The target was UPF0434 protein Bphy_0537 from Paraburkholderia phymatum.

Target sequence: MDARLLEILVCPICKGPLSYDRAAQELICNADKLAYPIRDGIPVMLVDEARQTVEGTPVDLNPGSVA

Starting antibody Fv, with heavy (HC) and light (LC) chains each numbered sequentially: VH: QVQLVQSGAEVKKPGSSVKVSCKASGGTSINDNLHWVRQAPGQGLEWMGEIVTLLGVIDYNQRFKGRVTITADESTSTAYMELSSLRSEDTAVYYCARPDRKRPGNGLDIWGQGTLVTVSS VL: DIVMTQTPLSLSVTPGQPASISCRSSQSLLNRKGIYLLHWYLQKPGQSPQLLIYEASNRASGVPDRFSGSGSGTDFTLKISRVEAEDVGVYYCMQSLEVPDTFGQGTKLEIK

Backbone model:
């Protein structure tokens, strides 16, 4: 493969670059704080499937949902 | 059913190179994560590197200091591992292995049969 | 590199008896998704390794339920509730959290 797919894939929201997290099997948009899953070897580039990557100081913004 | 079939055993002289092939069969391409692992006689397993063919990412074990080159040819469903500047301690069985696409999670489900490489003068 | 230490290195078991193999890592194997990237393999004599347990506790397809994995952080255990003759071979733990992937030294299981 002459060109890396990672260099071509962009965040669906900001069109920015993605970082590969091998251990989590995710493509990370650092700008939007979103992690797109890689399922069965295929990147799932859908915002509805993304995990939030809030680092350092995630707080419970909805106290009733932490059960 | 995906199978990994490796090239046959090789005898090499010190200082030469060896290129081991790993062909995916069973109706699927070599388009998933593929790992290379070796095992010296009577010894444990040692990870050499991984190619993530869909993403074009290659990770190497730095212990080999650039002597390992991992490539893949999707048109033939074949991956290759080349080890250069061979030494006697490179005598080992070399395996390719990958996760099963149909199984969630990490782990190397599918292993090739192994390729014995013997380095002797 | 993450160092993986297995104990014991050799185990001799009467058929039908339980067996337990320990694997300790030099650092936590927890990824950012809360998954422990620790896997167990069996290499039967003359064969390629086969996956037994992935991500600490999940049995691979076709693996009998007498095999179980547990643990967290840096300490992991593979258990065989009733050892059978077909279970002989060398057991390896492996971490896939950080490059390079690393294996334990192996535990040889024999039937007494």
């Amino acid at each position: 493969m002459d060109a890396r797919l990672l260099e071509i894939l962009v965040c669906p929201i900001c069109k920015g670059p993605l970082s590969y997290d091998r251990a989590a099997q995710e493509l990370i948009c650092n700008a939007d704080k979103l992690a797109y899953p890689i399922r069965d070897g295929i990147p799932v580039m859908l915002v509805d499937e993304a995990r939030q990557t809030v680092e350092g100081t995630p707080v419970d913004l909805n106290p009733g949902s932490v059960a | 059913q995906v199978q990994l079939v490796q090239s046959g055993a090789e005898v090499k002289k010190p200082g030469s190179s060896v290129k081991v092939s790993c062909k995916a069969s069973g109706g699927t391409s070599i388009n998933d994560n593929l790992h290379w692992v070796r095992q010296a006689p009577g010894q444990g397993l040692e990870w050499m590197g991984e190619i993530v063919t869909l993403l074009g990412v290659i990770d190497y074990n730095q212990r080999f200091k650039g002597r390992v080159t991992i490539t893949a040819d999707e048109s033939t469903s074949t991956a290759y591992m080349e080890l250069s500047s061979l030494r006697s301690e490179d005598t080992a069985v070399y395996y390719c292995a990958r996760p099963d696409r149909k199984r969630p999670g990490n782990g190397l489900d599918i292993w090739g049969q192994g390729t014995l490489v013997t380095v002797s003068s | 590199d993450i160092v993986m230490t297995q104990t014991p290195l050799s185990l001799s078991v009467t058929p039908g008896q339980p067996a337990s193999i320990s694997c300790r890592s030099s650092q936590s194997l927890l990824n950012r998704k809360g998954i422990y990237l620790l896997h167990w393999y069996l290499q039967k004599p003359g064969q390629s390794p086969q996956l037994l347990i992935y991500e600490a506790s999940n049995r691979a397809s076709g693996v009998p339920d007498r095999f179980s994995g547990s643990g967290s952080g840096t300490d992991f255990t593979l258990k065989i509730s009733r050892v059978e003759a077909e279970d002989v071979g060398v057991y390896y733990c492996m971490q896939s959290l950080e490059v390079p992937d690393t294996f334990g030294q192996g535990t040889k299981l024999e039937i007494k």

All structures and binding changes described here were computed predictions, not measurements.

## Design 1: HC N106L and LC V99L

HC N106L in CDR-H3 and LC V99L in CDR-L3 were made in the starting antibody, which the model could not place reliably on the target, so neither old residue had known contacts. Per the model, binding moved upward, and this design became the running best.

Both leucines packed against target R22. Arginine has a hydrocarbon stem beneath its charged tip, which plausibly suited them, though their contributions could not be separated.

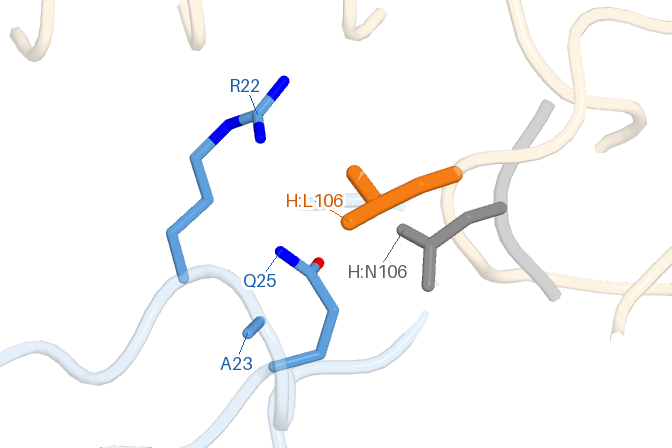
HC N106L is shown with the old side chain in gray, the new one in orange, and target R22, A23 and Q25 in blue. These views use one predicted model apiece and draw its polar contacts as dashes; the text goes by what most predictions agree on, which may be fewer bonds.

## Design 2: HC L55V

HC L55V shortened a CDR-H2 leucine that rested on target Y20 and P43 and shared a backbone hydrogen bond with target L6. The variant was predicted to bind worse and was dropped.

Valine touched only target L6, and the antibody shifted position. Being shorter and branched nearer the backbone, valine probably could not reach the surface that leucine had covered.

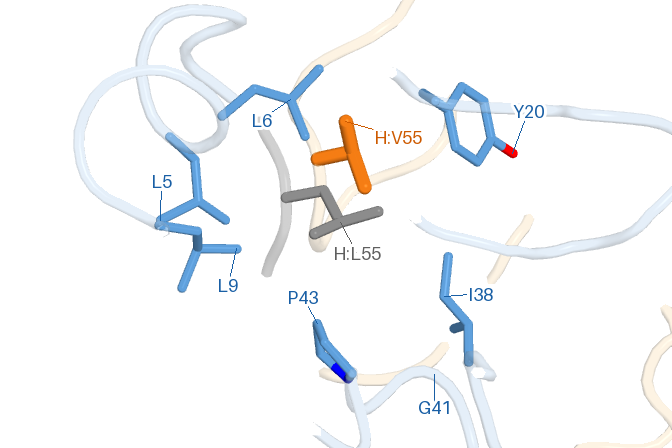
HC L55V is shown among target residues including L6, Y20, I38 and P43.

## Design 3: HC V57I and HC R101D

HC V57I enlarged a valine lying against target Y20, while HC R101D reversed the charge of an arginine salt-bridged to target D40. With both applied, predicted binding went up, and the pair was carried forward.

Isoleucine kept target Y20 and also reached L6, while HC L55 exchanged target Y20 for I38. The new aspartate sat near target D40, where like charges should repel. Better hydrophobic packing may have outweighed that cost, but neither mutation was tested alone.

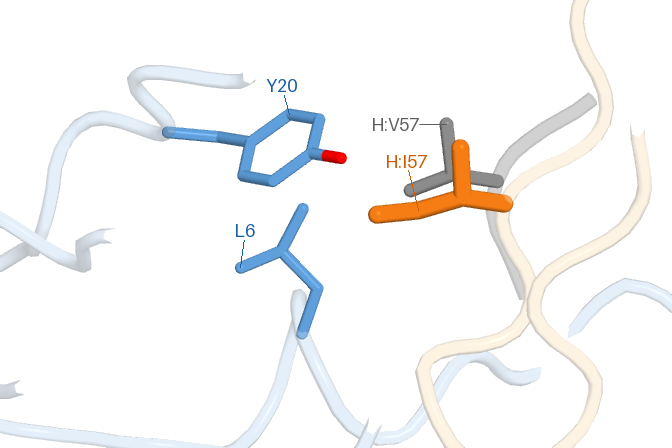
HC V57I is shown beside target L6 and Y20.

## Design 4: HC D59W

HC D59W put tryptophan in place of a CDR-H2 aspartate that only grazed target R22. When it was introduced, the modelled complex was far weaker, and the running best stood.

The model no longer settled on a binding arrangement, leaving no new contacts to inspect. Added bulk or the loss of negative charge near target R22 could have been responsible. A faint contact did not mean that a position was free to change.

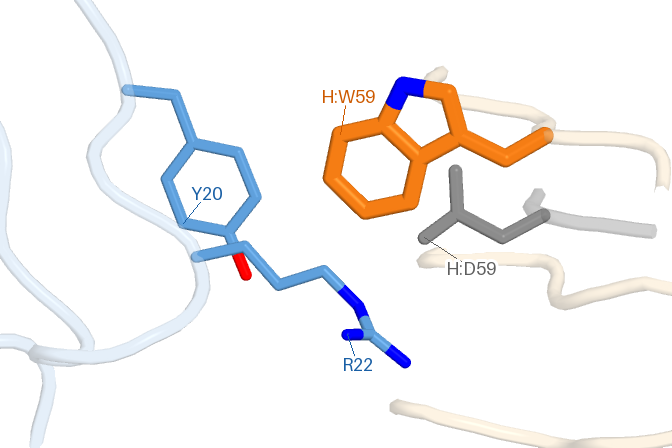
HC D59W is shown with target Y20 and R22.

## Design 5: LC D101W

LC D101W replaced the CDR-L3 aspartate that formed a salt bridge with target R22. Predicted binding after this mutation was greatly reduced, and it was discarded.

Again, no dependable pose emerged. A small acid complements arginine's charged tip, and tryptophan presumably removed that attraction while crowding the site.

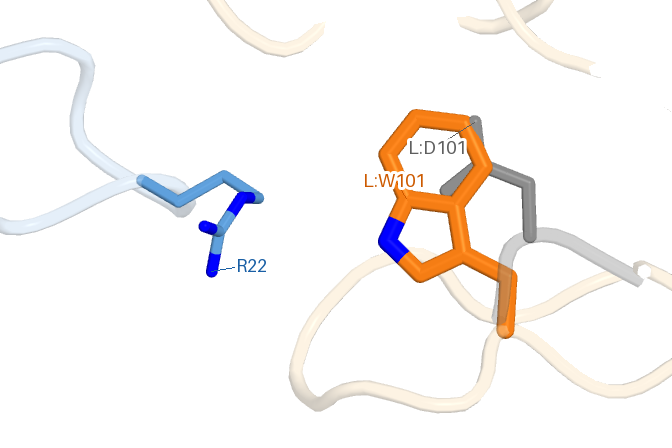
LC D101W is shown beside target R22.

## Design 6: HC L55F

HC L55F substituted an aromatic ring for the leucine that now lay against target I38 and P43. Relative to the running best, computed binding moved downward, so leucine stayed.

Phenylalanine reached target L6, Y20, L27 and I38, but the pose shifted, separating HC V52 from target G41 and HC L54 from target I42. Together with the valine result, this suggested a site fitted to leucine's shape, where a larger residue made contacts at its neighbors' expense.

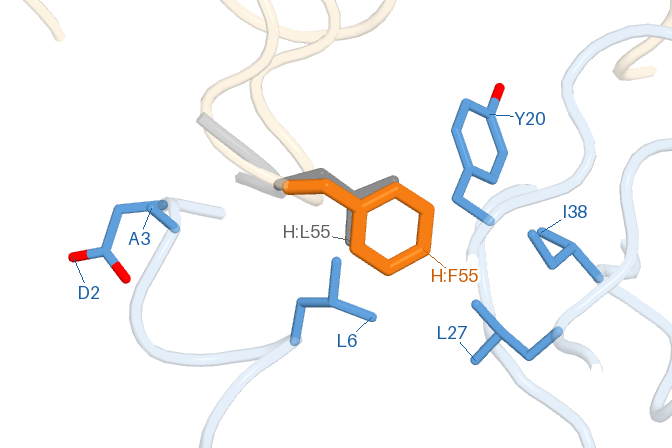
HC L55F is shown near target L6, Y20, L27 and I38, with the old binder laid onto the new pose.

## Design 7: HC G56W

HC G56W added a large side chain to a CDR-H2 glycine whose backbone hydrogen-bonded to target R4. This variant was predicted to bind far worse and was set aside.

Tryptophan leaned on target R4, but the hydrogen bond disappeared and HC L55 lost target I38 and P43. Glycine permits backbone angles that other residues resist, and the loop may have needed that freedom to seat its hydrophobic side chains.

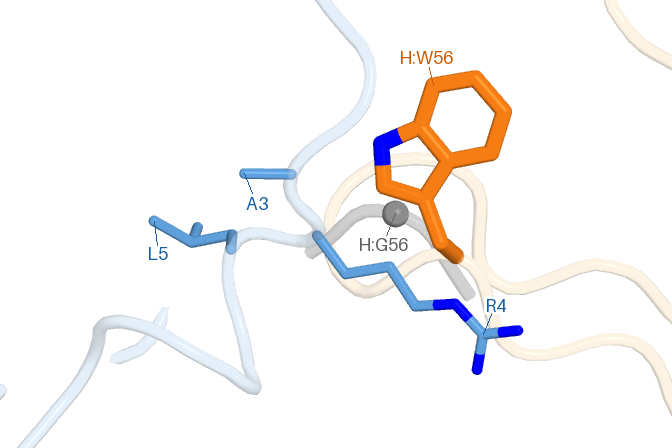
HC G56W is shown with target A3, R4 and L5.

## Design 8: HC D101L and HC G105P

HC D101L removed an acid near target D40, and HC G105P stiffened CDR-H3 at a glycine with no lasting target contact. Once both were applied, predicted binding went down, and neither was kept.

Leucine only brushed target D40, proline found no steady partner, and HC V52 and HC L55 lost target G41 and I38, respectively. Any relief from repulsion was apparently outweighed, perhaps because proline constrained the loop, although this pair alone could not establish that.

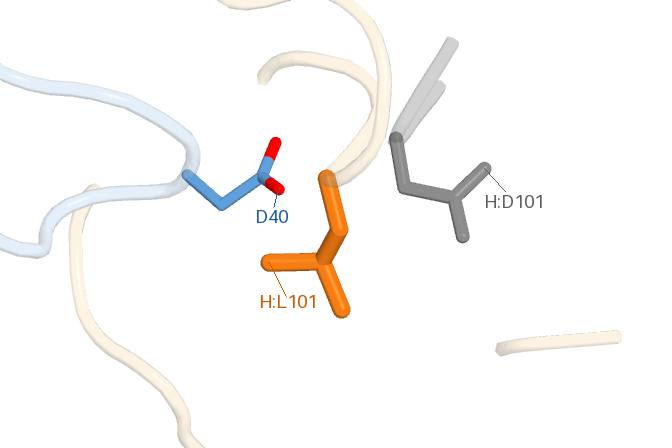
HC D101L is shown beside target D40.

## Design 9: HC G105P and LC E98Q

HC G105P was next paired with LC E98Q in CDR-L3, and neither old residue consistently touched the target. When these were introduced, the predicted complex was weaker, leaving the running best in place.

Proline met target Q25 in a shifted pose, while glutamine made no stable contact. The same CDR-H2 contacts with target G41 and I38 were lost. Proline was the common factor with design 8, making it a reasonable but unproven suspect.

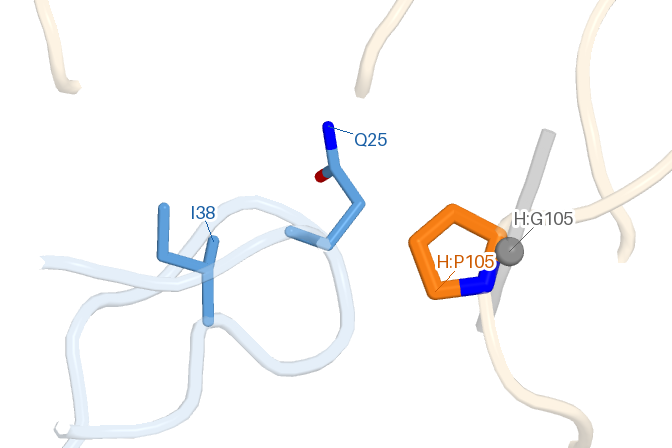
HC G105P is shown with target Q25 and I38.

## Design 10: HC P104D

HC P104D placed an acid where a CDR-H3 proline rested against target R39 and D40. Binding after the mutation was, by prediction, about unchanged, and proline was retained.

Aspartate merely skimmed target R39, forming no salt bridge. HC N31 gained hydrogen bonds to target D40 while HC G56 lost its bond to target R4, so gains and losses may have cancelled.

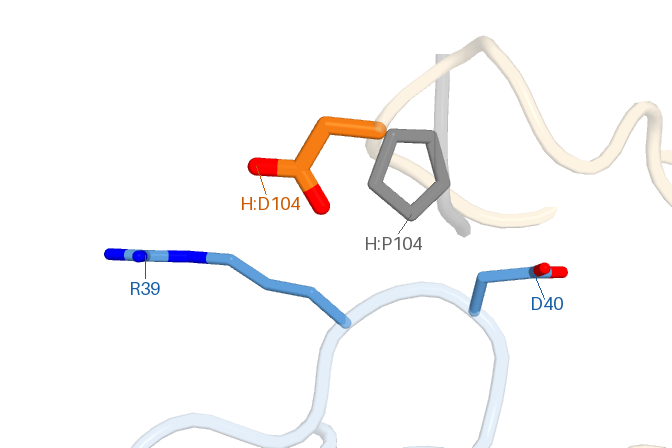
HC P104D is shown beside target R39 and D40.

## Design 11: HC D101L and LC L97V

HC D101L again removed the acid near target D40, this time with LC L97V, which shortened a leucine in marginal contact with target A23. Per the model, binding moved neither appreciably up nor down, and the running best was unchanged.

The new leucine and valine made only glancing contact with target D40 and A23, respectively. Removing this like-charge pairing brought no evident benefit. The result also hinted that HC G105P had been the costlier half of design 8.

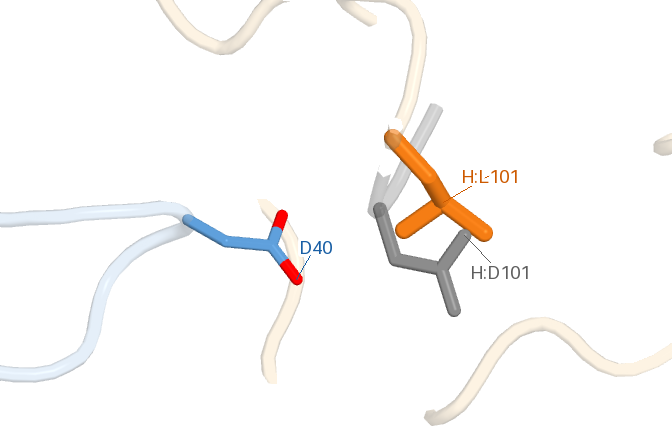
HC D101L is shown with target D40.

## Design 12: HC I57V and HC G105P

HC I57V restored valine where isoleucine spanned target L6 and Y20, and HC G105P replaced the glycine that lacked a steady partner. The variant was expected to bind worse and was dropped.

Valine held target Y20 but lost L6, and proline lay against target Q25. Either mutation could have hurt. Still, all three designs containing HC G105P had fared worse, consistent with a loop that needed glycine's flexibility.

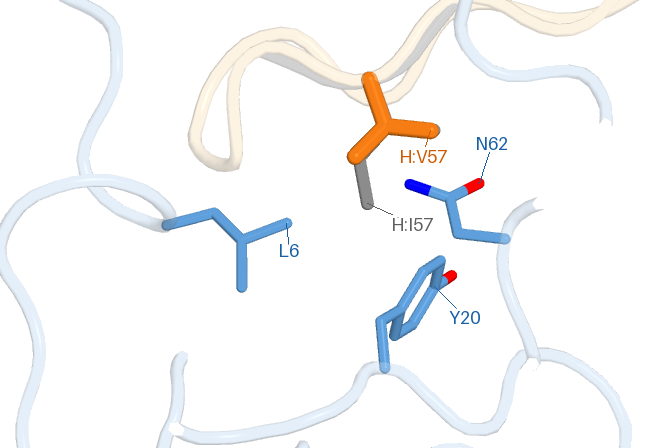
HC I57V is shown with target L6, Y20 and N62, with the old binder laid onto the new pose.

## Design 13: HC E50Q and HC L55W

HC E50Q neutralized a glutamate salt-bridged to target R22, and HC L55W enlarged the leucine covering target I38 and P43. With both applied, computed binding went down sharply, and the pair was rejected.

The model could not dock this variant with confidence. Losing a charge partner for target R22 and overfilling the leucine site were both plausible causes, and the paired test could not distinguish them.

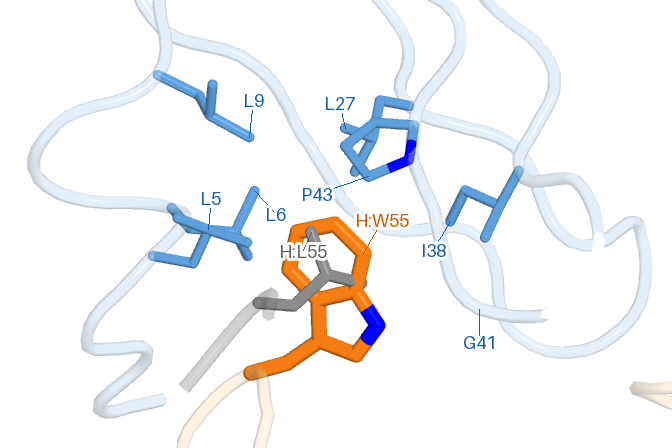
HC L55W is shown among target residues including L6, I38, G41 and P43.

## Design 14: LC R32S and LC D101Y

LC R32S replaced a CDR-L1 arginine salt-bridged to target D21, and LC D101Y replaced an aspartate salt-bridged to target R22. When they were introduced, the modelled complex was weaker, so both charged residues stayed.

Serine hydrogen-bonded to target D21, and tyrosine both hydrogen-bonded to and lay against target R22. The pose moved, and HC E50 also lost its bridge to that arginine. Neutral hydrogen bonds seemed a poor exchange for the charge pairs, though each mutation's share was unknown.

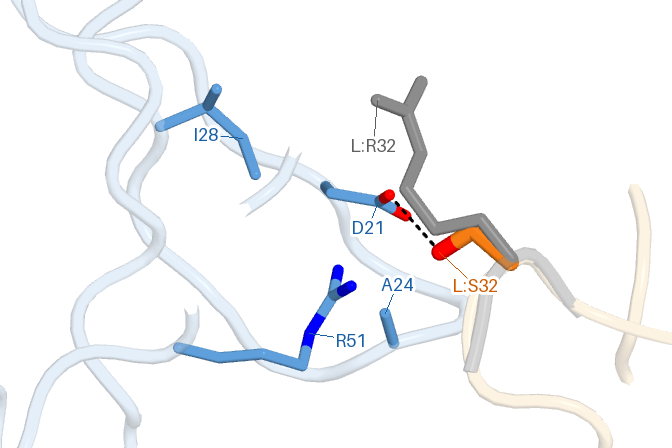
LC R32S is shown with target D21, A24, I28 and R51.

## Design 15: LC K33L

LC K33L changed a CDR-L1 lysine that hydrogen-bonded to the backbone of target A24 and lay against target A24, E26 and R51. Predicted binding afterward was much reduced, and lysine was kept.

Leucine touched the same three residues, but the hydrogen bond was gone and the antibody repositioned. Lysine's charged amino group therefore appeared to supply something that hydrocarbon packing could not, probably including attraction to the acidic target E26.

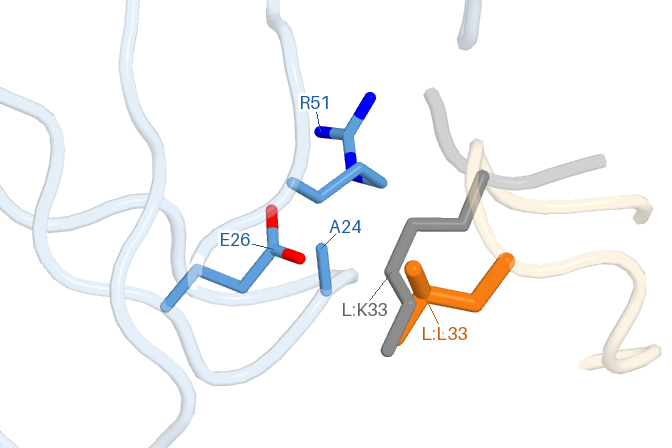
LC K33L is shown beside target A24, E26 and R51.

## Design 16: HC D32Q

HC D32Q exchanged a CDR-H1 aspartate, which sat against the likewise negative target D40, for glutamine. Per the model, binding moved upward, making this the new running best.

Glutamine made no persistent target contact, and no other contact changes stood out. The likeliest explanation was relief of charge repulsion, which can help an interface without the new residue binding anything.

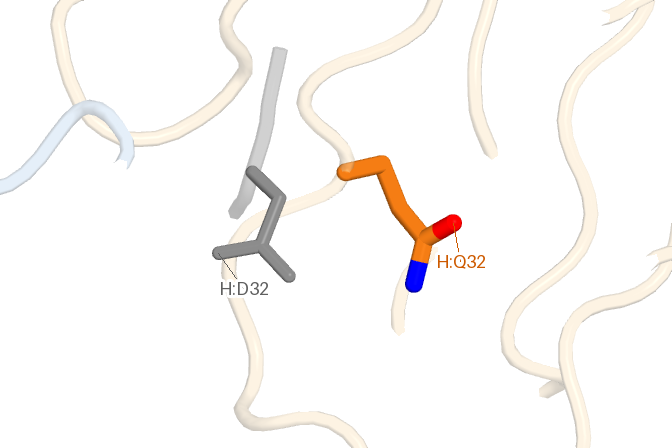
HC D32Q is shown with the old binder laid onto the new pose and no target residue close enough to draw.

## Design 17: HC D100N

HC D100N neutralized a CDR-H3 aspartate that had no regular contact with the target. The variant was predicted to bind worse and was not carried forward.

Asparagine had no steady partner either. Elsewhere, LC K33 lost its hydrogen bond to target A24 while HC L55 gained one to target L6. These contacts did not clearly explain the result, though the aspartate may have helped shape its own loop.

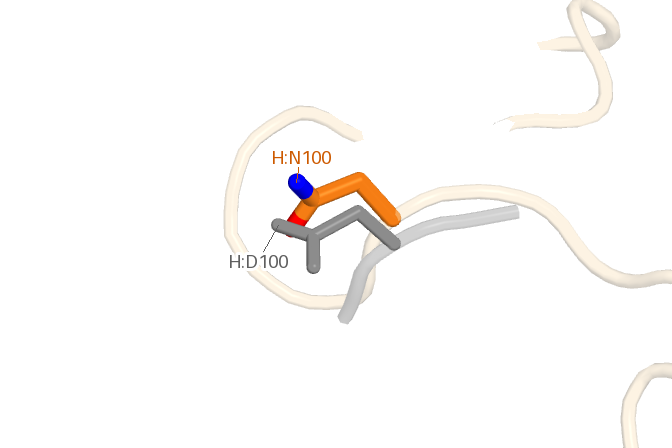
HC D100N is shown with no target residue near enough to draw.

## Design 18: HC D59Q and LC K33Y

HC D59Q altered the aspartate at the edge of target R22. LC K33Y replaced the lysine that contacted target A24, E26 and R51, with a hydrogen bond to the first and now a salt bridge to the second. When both were introduced, the predicted complex was far weaker, and the running best stood.

No trustworthy pose remained to interpret. Both positions had already responded badly to single mutations that removed their charge, so either could have contributed.

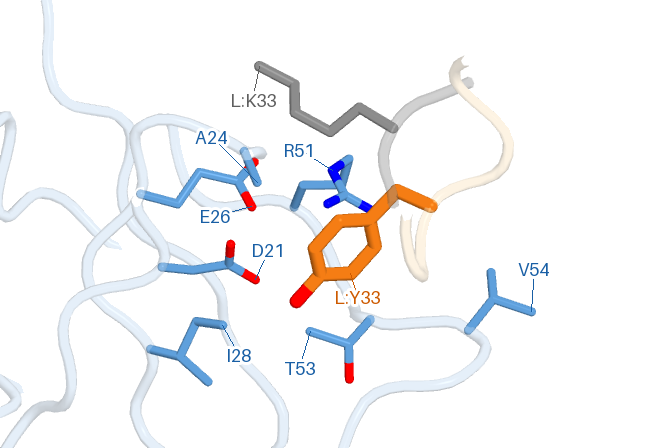
LC K33Y is shown among target residues including D21, A24, E26 and R51.

## Design 19: HC V52Q and LC L99D

HC V52Q made a polar residue of the valine against target G41, and LC L99D put an acid in place of a leucine against target R22. Computed binding after these mutations was greatly reduced, and neither was adopted.

Glutamine hydrogen-bonded to target Y20, and aspartate salt-bridged to target R22. However, the pose shifted, and packing was lost between HC L54 and target L5, HC P104 and target R39, and HC L106 and target R22. The new polar bonds apparently did not repay that loss, though neither mutation could be singled out.

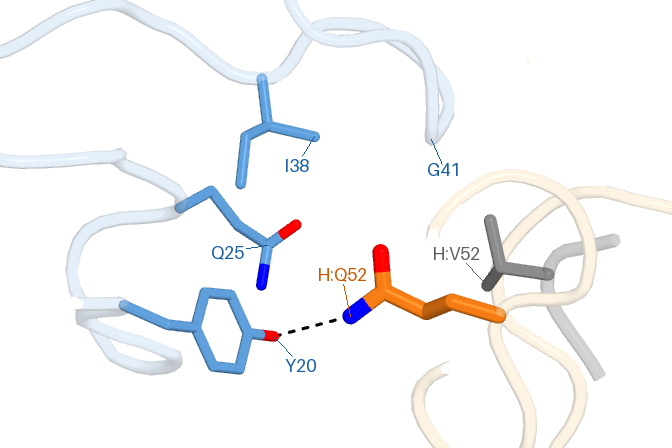
HC V52Q is shown with target Y20, Q25, I38 and G41.

## The overall best and what the predictions favored

Design 16 was the overall best, carrying HC D32Q, HC V57I, HC R101D, HC N106L and LC V99L. Its predicted binding was far better than that of the starting antibody, with moderate confidence in the modelled interface.

Final sequence: VH: QVQLVQSGAEVKKPGSSVKVSCKASGGTSINQNLHWVRQAPGQGLEWMGEIVTLLGIIDYNQRFKGRVTITADESTSTAYMELSSLRSEDTAVYYCARPDDKRPGLGLDIWGQGTLVTVSS VL: DIVMTQTPLSLSVTPGQPASISCRSSQSLLNRKGIYLLHWYLQKPGQSPQLLIYEASNRASGVPDRFSGSGSGTDFTLKISRVEAEDVGVYYCMQSLELPDTFGQGTKLEIK

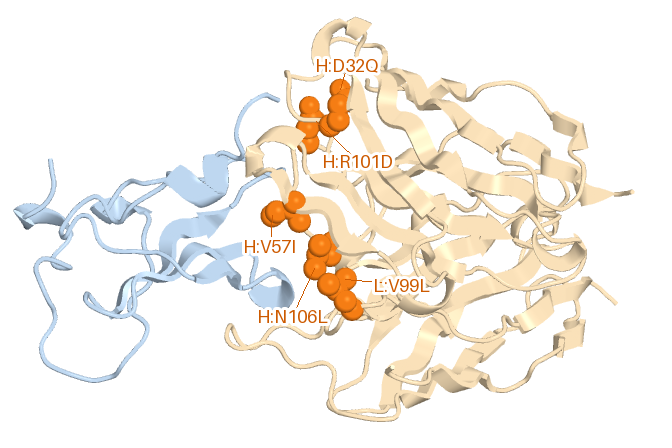
The whole final complex is shown with the target in pale blue, the binder in pale orange, and side chains that differ from the start as orange spheres.

The predictions favored surrounding target R22 with two kinds of chemistry: acids at HC 50 and LC 101 to pair with its charge, and leucines at HC 106 and LC 99 to pack against it. Nearby, they favored positive residues in CDR-L1, with LC R32 meeting target D21 and LC K33 engaging target E26 and the backbone of target A24.

On the target's hydrophobic surface, the model preferred moderately sized aliphatic residues in CDR-H2. HC V52 covered target G41, HC L54 covered target L5 and I42, and HC I57 covered target L6 and Y20. The clearest size preference was at HC 55, where leucine against target I38, G41 and P43 outperformed both valine and phenylalanine.

Around target D40, which took hydrogen bonds from HC N31 and HC N33 and a salt bridge from HC R98, neutral glutamine was favored over aspartate at HC 32. That did not extend to every acid, since HC D101 was tolerated and HC D100 was better left alone.

Overall, the predictions favored keeping glycine at HC 56 and probably HC 105, preserving the salt bridges to target D21, R22 and E26, and avoiding bulky aromatics at the positions tried or new polar bonds bought at the cost of established packing.